A phenylalanine in a loop of the target lies among side chains from two helices of the binder. Beside it, the target's strands present a broad, mostly hydrophobic face. The target is an outer membrane protein with a beta-barrel domain from Sphingobacteriaceae, possibly represented here by a single domain, and the binder is a 92-residue helical miniprotein. All structures and changes in binding described here are computed, and none has been confirmed by measurement.

Target sequence: MLSKILAKNVVTVITMFCFNAAYAQLPTAIAKTSIGFLMGIPVGKSTNRYINGYGISVKSERNVAKSLNVIGSVGYMTFRYRDDIKKRLENLGEDVHVDGVVPITIGGRYYFGGIYYAALEAGTAVTIGDQITSSFSYAPGIGVYLPFSSRYGADIGLKYERWRRSSGEVSFVGIRFAFALSTP

Starting binder sequence: SEEEEEELFKIGFKLMLNAGDLIKPYVNGGKDEKNRKKMAKLLKKIIKLLKKLIKIFEKRKDKSDIHKKKISILKFLKKIAEIILEIVEKQL

Folding the sequences together gives this model.
Amino acid sequence: MLSKILAKNVVTVITMFCFNAAYAQLPTAIAKTSIGFLMGIPVGKSTNRYINGYGISVKSERNVAKSLNVIGSVGYMTFRYRDDIKKRLENLGEDVHVDGVVPITIGGRYYFGGIYYAALEAGTAVTIGDQITSSFSYAPGIGVYLPFSSRYGADIGLKYERWRRSSGEVSFVGIRFAFALSTP
Amino acid sequence: SEEEEEELFKIGFKLMLNAGDLIKPYVNGGKDEKNRKKMAKLLKKIIKLLKKLIKIFEKRKDKSDIHKKKISILKFLKKIAEIILEIVEKQL
Repeated sequence: MLSKILAKNVVTVITMFCFNAAYAQLPTAIAKTSIGFLMGIPVGKSTNRYINGYGISVKSERNVAKSLNVIGSVGYMTFRYRDDIKKRLENLGEDVHVDGVVPITIGGRYYFGGIYYAALEAGTAVTIGDQITSSFSYAPGIGVYLPFSSRYGADIGLKYERWRRSSGEVSFVGIRFAFALSTP
Repeated sequence: SEEEEEELFKIGFKLMLNAGDLIKPYVNGGKDEKNRKKMAKLLKKIIKLLKKLIKIFEKRKDKSDIHKKKISILKFLKKIAEIILEIVEKQL
């Protein structure tokens, strides 16, 4: 009963958002979409569990004000367990797979000096394991967008990302290298 | 020109692919010589692509400060790749 009510409300909110977005008549903004690879370097307590991480992401952004873009991102990322941790999990009879995480975020980029940016993205990180779980994700960052032409460019970013929930957290420094496509 | 746009797409796409391919031997392969050799090969390709991109930018008749910044950043990236390649080659 309660879960059906929650699901109905979530569907209604998503439908209203999609409906309103479809009817919005905003001025055409310069948009970029990039596909990139991520290297993750665990920091803090995450170094007790993981050696390194890697992933891919797609980011899309639109200009909404002077020097300010809204950005949306979806990615897939995984971290390697330390060898001692992996052995312990295997000895307990666990099927040791590298858990995949799907970060889904929205945020802003502020461009300065023409090509540099500062950014903040927040959202959810969905862990795909034996059970599907989610965490709050946030990532302040900096980077450079290098346009090659009006159509193509490179995006190089550095971020500090954290996935938080009551049972634990993951923190890492991310380095992203991406190829971007612009639309006029 | 359309020919320049096609070359820029090829350079950018290959840079992305080679940089992405670099992650795997970095993540898995600091442990053995095979992965270090693969890393060196990928870095050489990245350096070559950056050289091409720099040449395309330097031929442009753009004197703006932004254009100069783009070239400087590309040269910096190439230098970083060269330093990393030197380190990897010393370990072989």

The loop phenylalanine is the target's F148, met by the binder's L8, L53 and F57. Binder helix 1 runs across the target's strands, while helix 3 lies against target residues Y116, L146 and P147. Each design mutates the baseline, meaning the best binder found up to that point.

The first design makes the mutation K70V in helix 3. The lysine packs against the target's L146 and P147 and hydrogen-bonds to the P147 backbone. It would seem from the prediction that K70V raises affinity, and it becomes the baseline. The valine keeps the P147 contact but gives up the hydrogen bond. A compact hydrocarbon may suit this nonpolar patch better than a long, charged chain, although the contacts alone do not explain the gain.

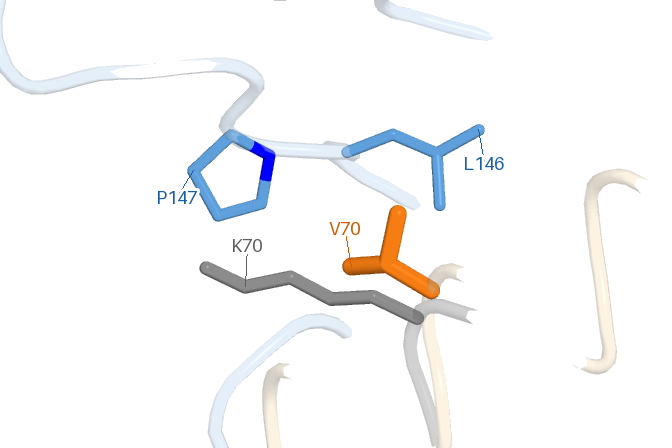
K70V beside target L146 and P147, with the old side chain gray, the new one orange and the target's residues blue. Here and below, any dashes link polar atoms that lie close in one sampled model; only those that persist from model to model count as bonds in the text.

I66F, also in helix 3, replaces an isoleucine that rests on the target's loop residue G114. The predicted result is a large impairment, and I66 stays. The phenylalanine reaches G114, I115 and P147, while the binder's V70 loses its contact with P147. The ring probably crowds its neighbor, so touching more of the target need not mean fitting it better.

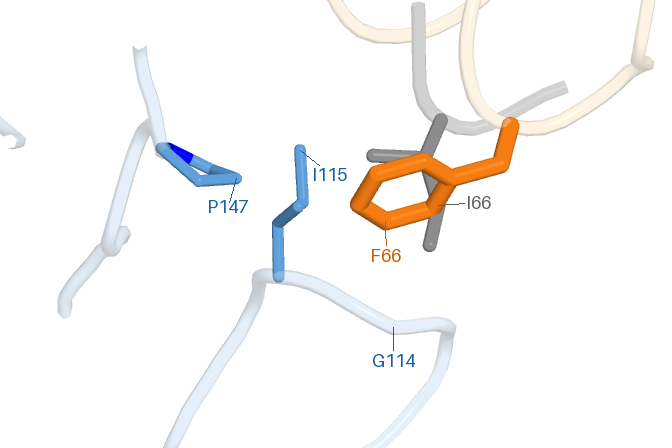
I66F with target G114, I115 and P147.

M16F/A19V/K24F alters helix 1, where M16 lies on the target's I35, F37, A178 and F179, A19 on F177, and K24 on Y54. With these mutations in place, the modelled binder plausibly binds better, and all three join K70V in the baseline. F16 keeps the methionine's partners and adds G36, V19 stays on F177, and F24 makes no lasting contact. The binder's I23 and V27 also regain the target's Y54 and R80, respectively. Fuller hydrophobic coverage of the strands is a reasonable explanation, but no single mutation can be credited.

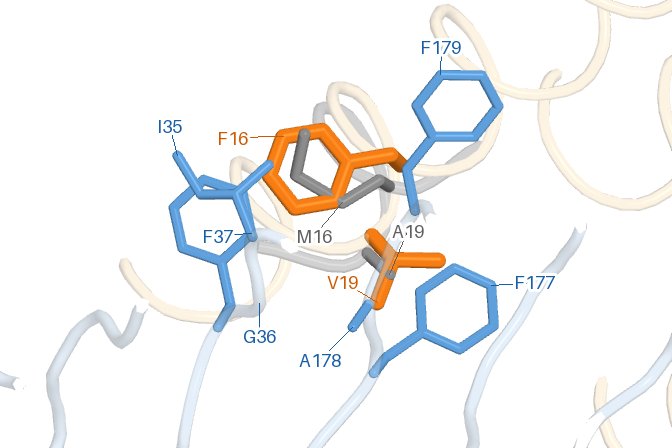
M16F and A19V against target I35, G36, F37, F177, A178 and F179.

F13I changes a helix 1 ring that packs against the target's F179. The variant is predicted to be about as able to bind as the baseline, which is retained. Isoleucine reaches F179 too, suggesting that this contact does not require two aromatic rings.

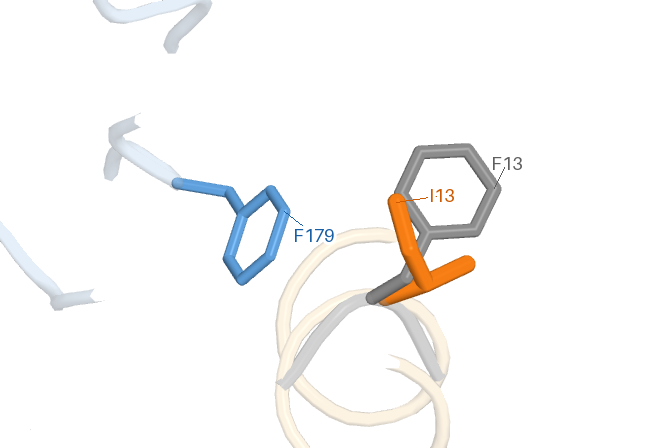
F13I next to target F179.

F16L revisits the ring that spans the target's I35, G36, F37, A178 and F179. Engineered into the baseline, it preserves predicted binding and is not adopted. Leucine holds I35, F37 and F179, and exchanges G36 and A178 for F177. Either sizable hydrophobic side chain appears able to cover this patch.

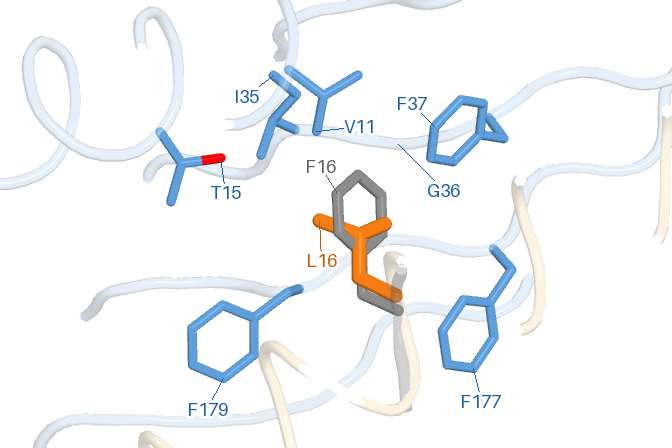
F16L, with the old binder laid onto the new pose, near target residues including I35, F37, F177 and F179.

L15P replaces a helix 1 leucine that leans on the target's F177. Computed affinity appears far lower, so the leucine remains. Proline has no steady partner on the target, and the binder's V19 also loses F177, while V27 loses its backbone hydrogen bond to the target's N52. Proline lacks the amide hydrogen needed for helical hydrogen bonding, so it probably distorts the helix as well as removing a contact.

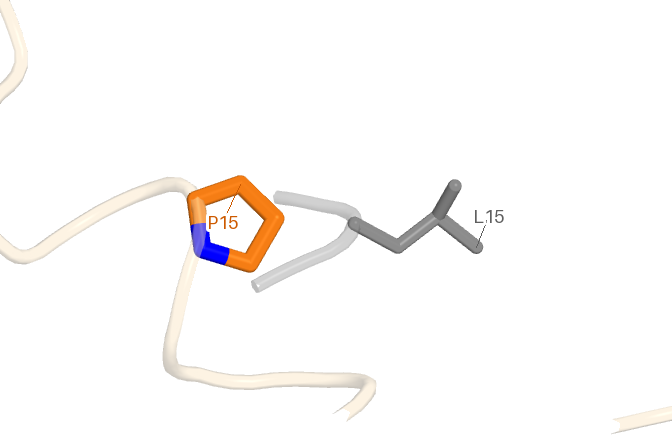
L15P, with the old binder laid onto the new pose and no target residue close enough to draw.

L15F puts a ring in place of the same leucine beside the target's F177. The prediction is a probable impairment, and the baseline stands. Phenylalanine also fails to settle against the target, despite being hydrophobic and compatible with a helix. The two replacements together suggest that leucine's particular shape matters here.

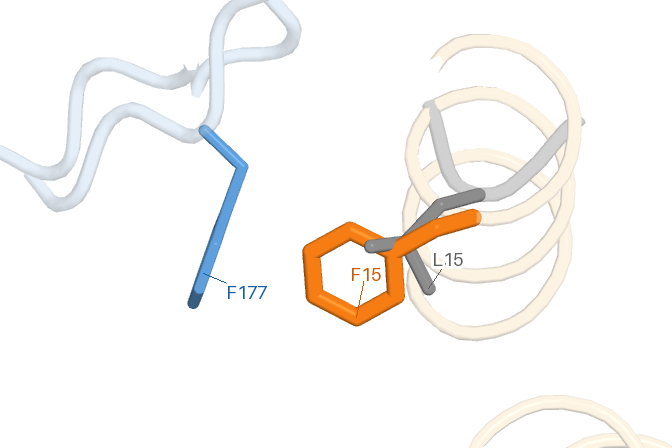
L15F near target F177.

K59G removes a helix 2 side chain that has no persistent contact with the target. With the glycine in place, the model binds about the same, and K59 is kept. The position remains outside the interface, which probably explains the tolerance.

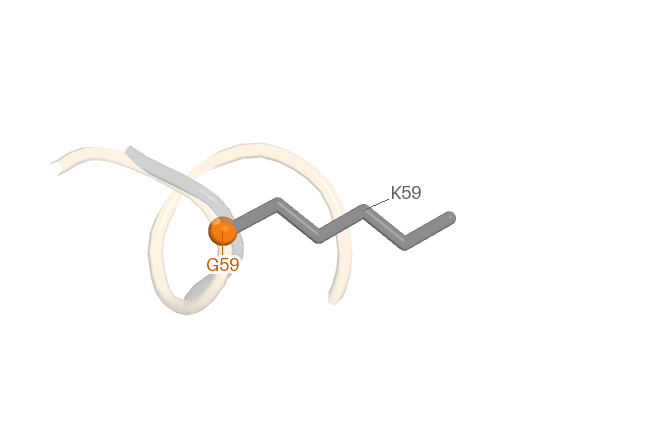
K59G, with no target residue near enough to be shown.

I73V shortens a helix 3 residue that packs on the target's Y116 and L146. This variant is expected to bind about as well as the baseline and is not carried forward. Valine retains L146 but no longer reaches Y116, so that contact seems dispensable at this position.

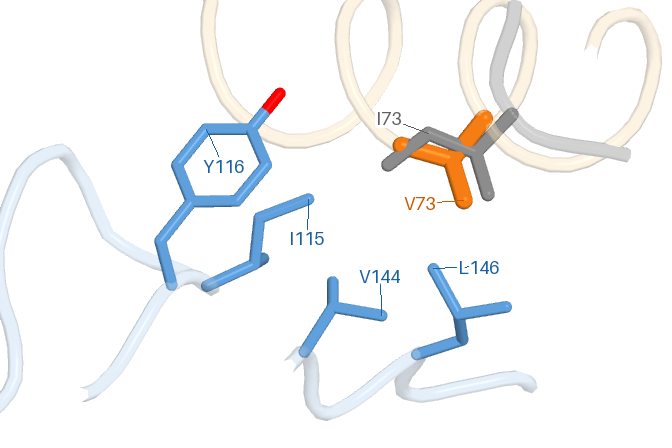
I73V among target I115, Y116, V144 and L146.

V19T/Y26N/I73L changes two helices at once. In the baseline, V19 touches the target's F177, Y26 touches M39 and N52, and I73 touches Y116 and L146. The combination loosens predicted binding and is set aside. T19 still meets F177, N26 falls out of contact, and L73 keeps only L146. Since I73V lost Y116 without evident cost, the more polar residues on helix 1 are the likelier cause, though the effects are not separated.

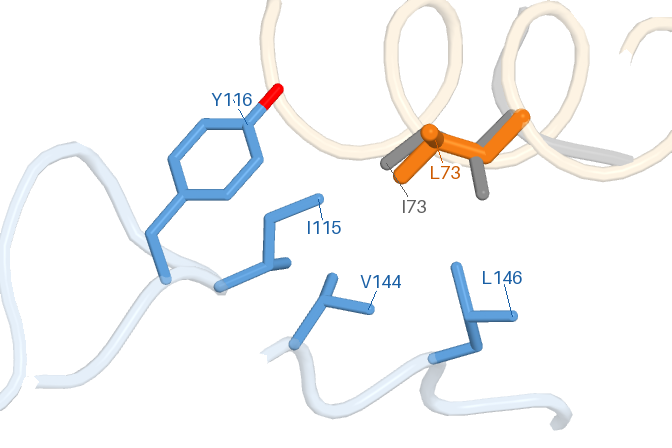
I73L among target I115, Y116, V144 and L146.

F9T replaces the helix 1 ring that bridges the target's Y152 and F179. The model suggests that this leaves affinity lower, so F9 stays. Threonine reaches only Y152. Nearby, the binder's E2 loses its salt bridge to the target's R151, and E5 loses its hydrogen bond to S149. The large ring may seat this end of the helix so that those polar pairs can form.

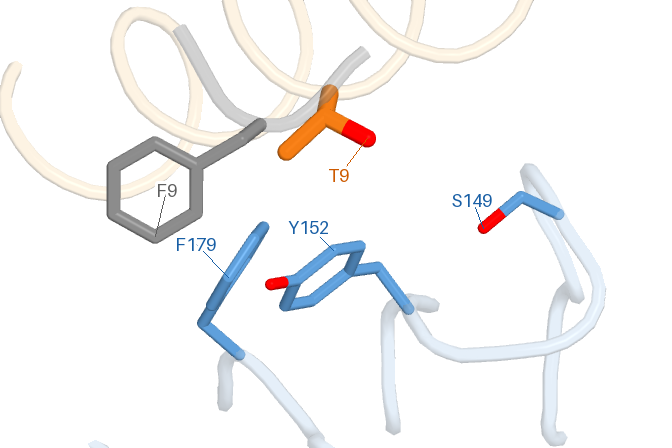
F9T with target S149, Y152 and F179.

E5Y/V19D/R60N alters three different interactions. E5 hydrogen-bonds to the target's S149 and packs on R151, V19 rests on F177, and the binder's loop residue R60 hydrogen-bonds to the F148 backbone. The computed outcome is a severe impairment, and the baseline is unchanged. No reliable bound arrangement emerges, so new contacts cannot be described. A carboxylate against F177 and the loss of the hydrogen bonds are plausible causes, but the blame cannot be apportioned.

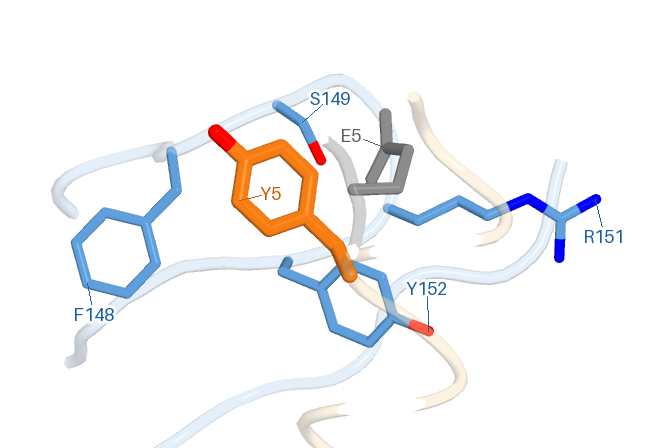
E5Y near target F148, S149, R151 and Y152.

I23Y enlarges a helix 1 residue lying on the target's F37 and Y54. With tyrosine there, predicted binding is much the same, and I23 is retained. Y23 leaves F37, keeps Y54 and hydrogen-bonds to N52, while the binder's V27 loses its own bond to N52. The new hydrogen bond seems merely to replace an existing one.

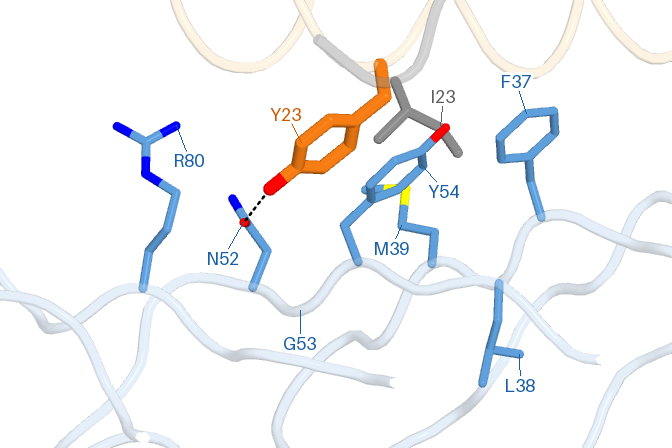
I23Y with target residues including F37, N52 and Y54.

F13V puts a small branched residue in place of the ring that meets the target's F179. The variant is computed to be about as able to bind, and the baseline holds. Valine still touches F179, as isoleucine did, which suggests that a modest hydrophobic side chain suffices.

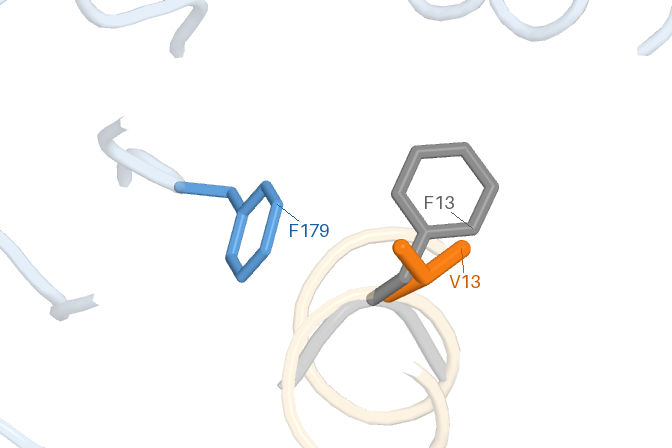
F13V beside target F179, with the old binder laid onto the new pose.

Y26F removes the hydroxyl from a helix 1 tyrosine that contacts the target's M39 and N52. The mutation preserves modelled binding and is not taken up. The ring stays on M39 but loses N52, so the hydroxyl apparently contributes little.

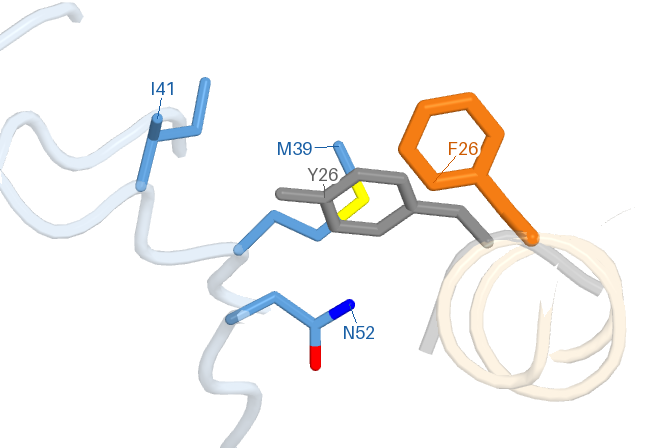
Y26F with target M39, I41 and N52.

G29D adds a carboxylate to a binder loop position that makes no stable contact with the target. Predicted affinity seems to stay where it was, and G29 remains. The aspartate only grazes the target's R80, probably too loosely for the opposite charges to help.

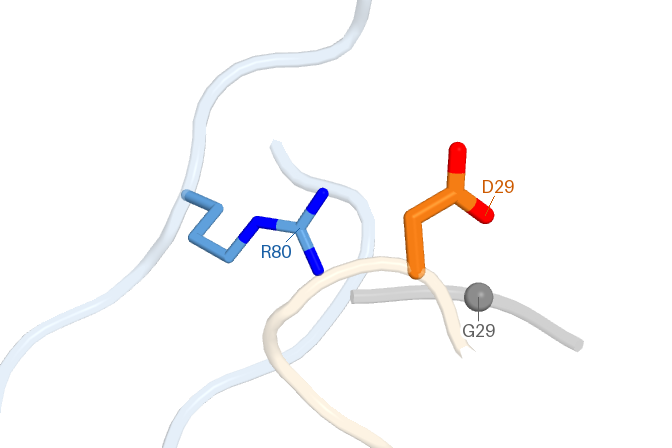
G29D near target R80.

The best design overall is M16F/A19V/K24F/K70V. It is predicted to bind far better than the starting binder, and its interface is modelled with confidence.

Final binder sequence: SEEEEEELFKIGFKLFLNVGDLIFPYVNGGKDEKNRKKMAKLLKKIIKLLKKLIKIFEKRKDKSDIHKKVISILKFLKKIAEIILEIVEKQL

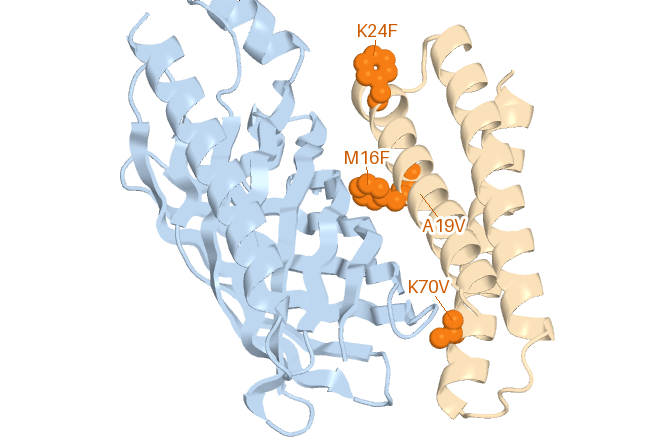
The whole final complex, with the target pale blue, the binder pale orange and the side chains that differ from the start as orange spheres.

For this target, the predictions favor a hydrophobic stripe along binder helix 1, covering the target's I35, F37, F177 and F179. The stripe does best with a large ring at position 9 and leucine at 15, alongside phenylalanine or leucine at 16 and a small nonpolar residue at 19. Positions 13, 23 and 26 are more forgiving, accepting phenylalanine, isoleucine or valine at 13, isoleucine or tyrosine at 23, and either tyrosine or phenylalanine at 26. On helix 3, branched aliphatic residues at 66, 70 and 73 suit the target's G114, P147 and L146.

The best model also keeps the binder's L8, L53 and F57 around the target's F148, with E2, E5 and R60 supplying polar contacts, although none of these was tested alone. The predictions argue against proline within helix 1, phenylalanine at 15 or 66, and a small polar residue at 9. Less certainly, because those mutations came in groups, they also disfavor polar or charged side chains facing the target's F177 and M39.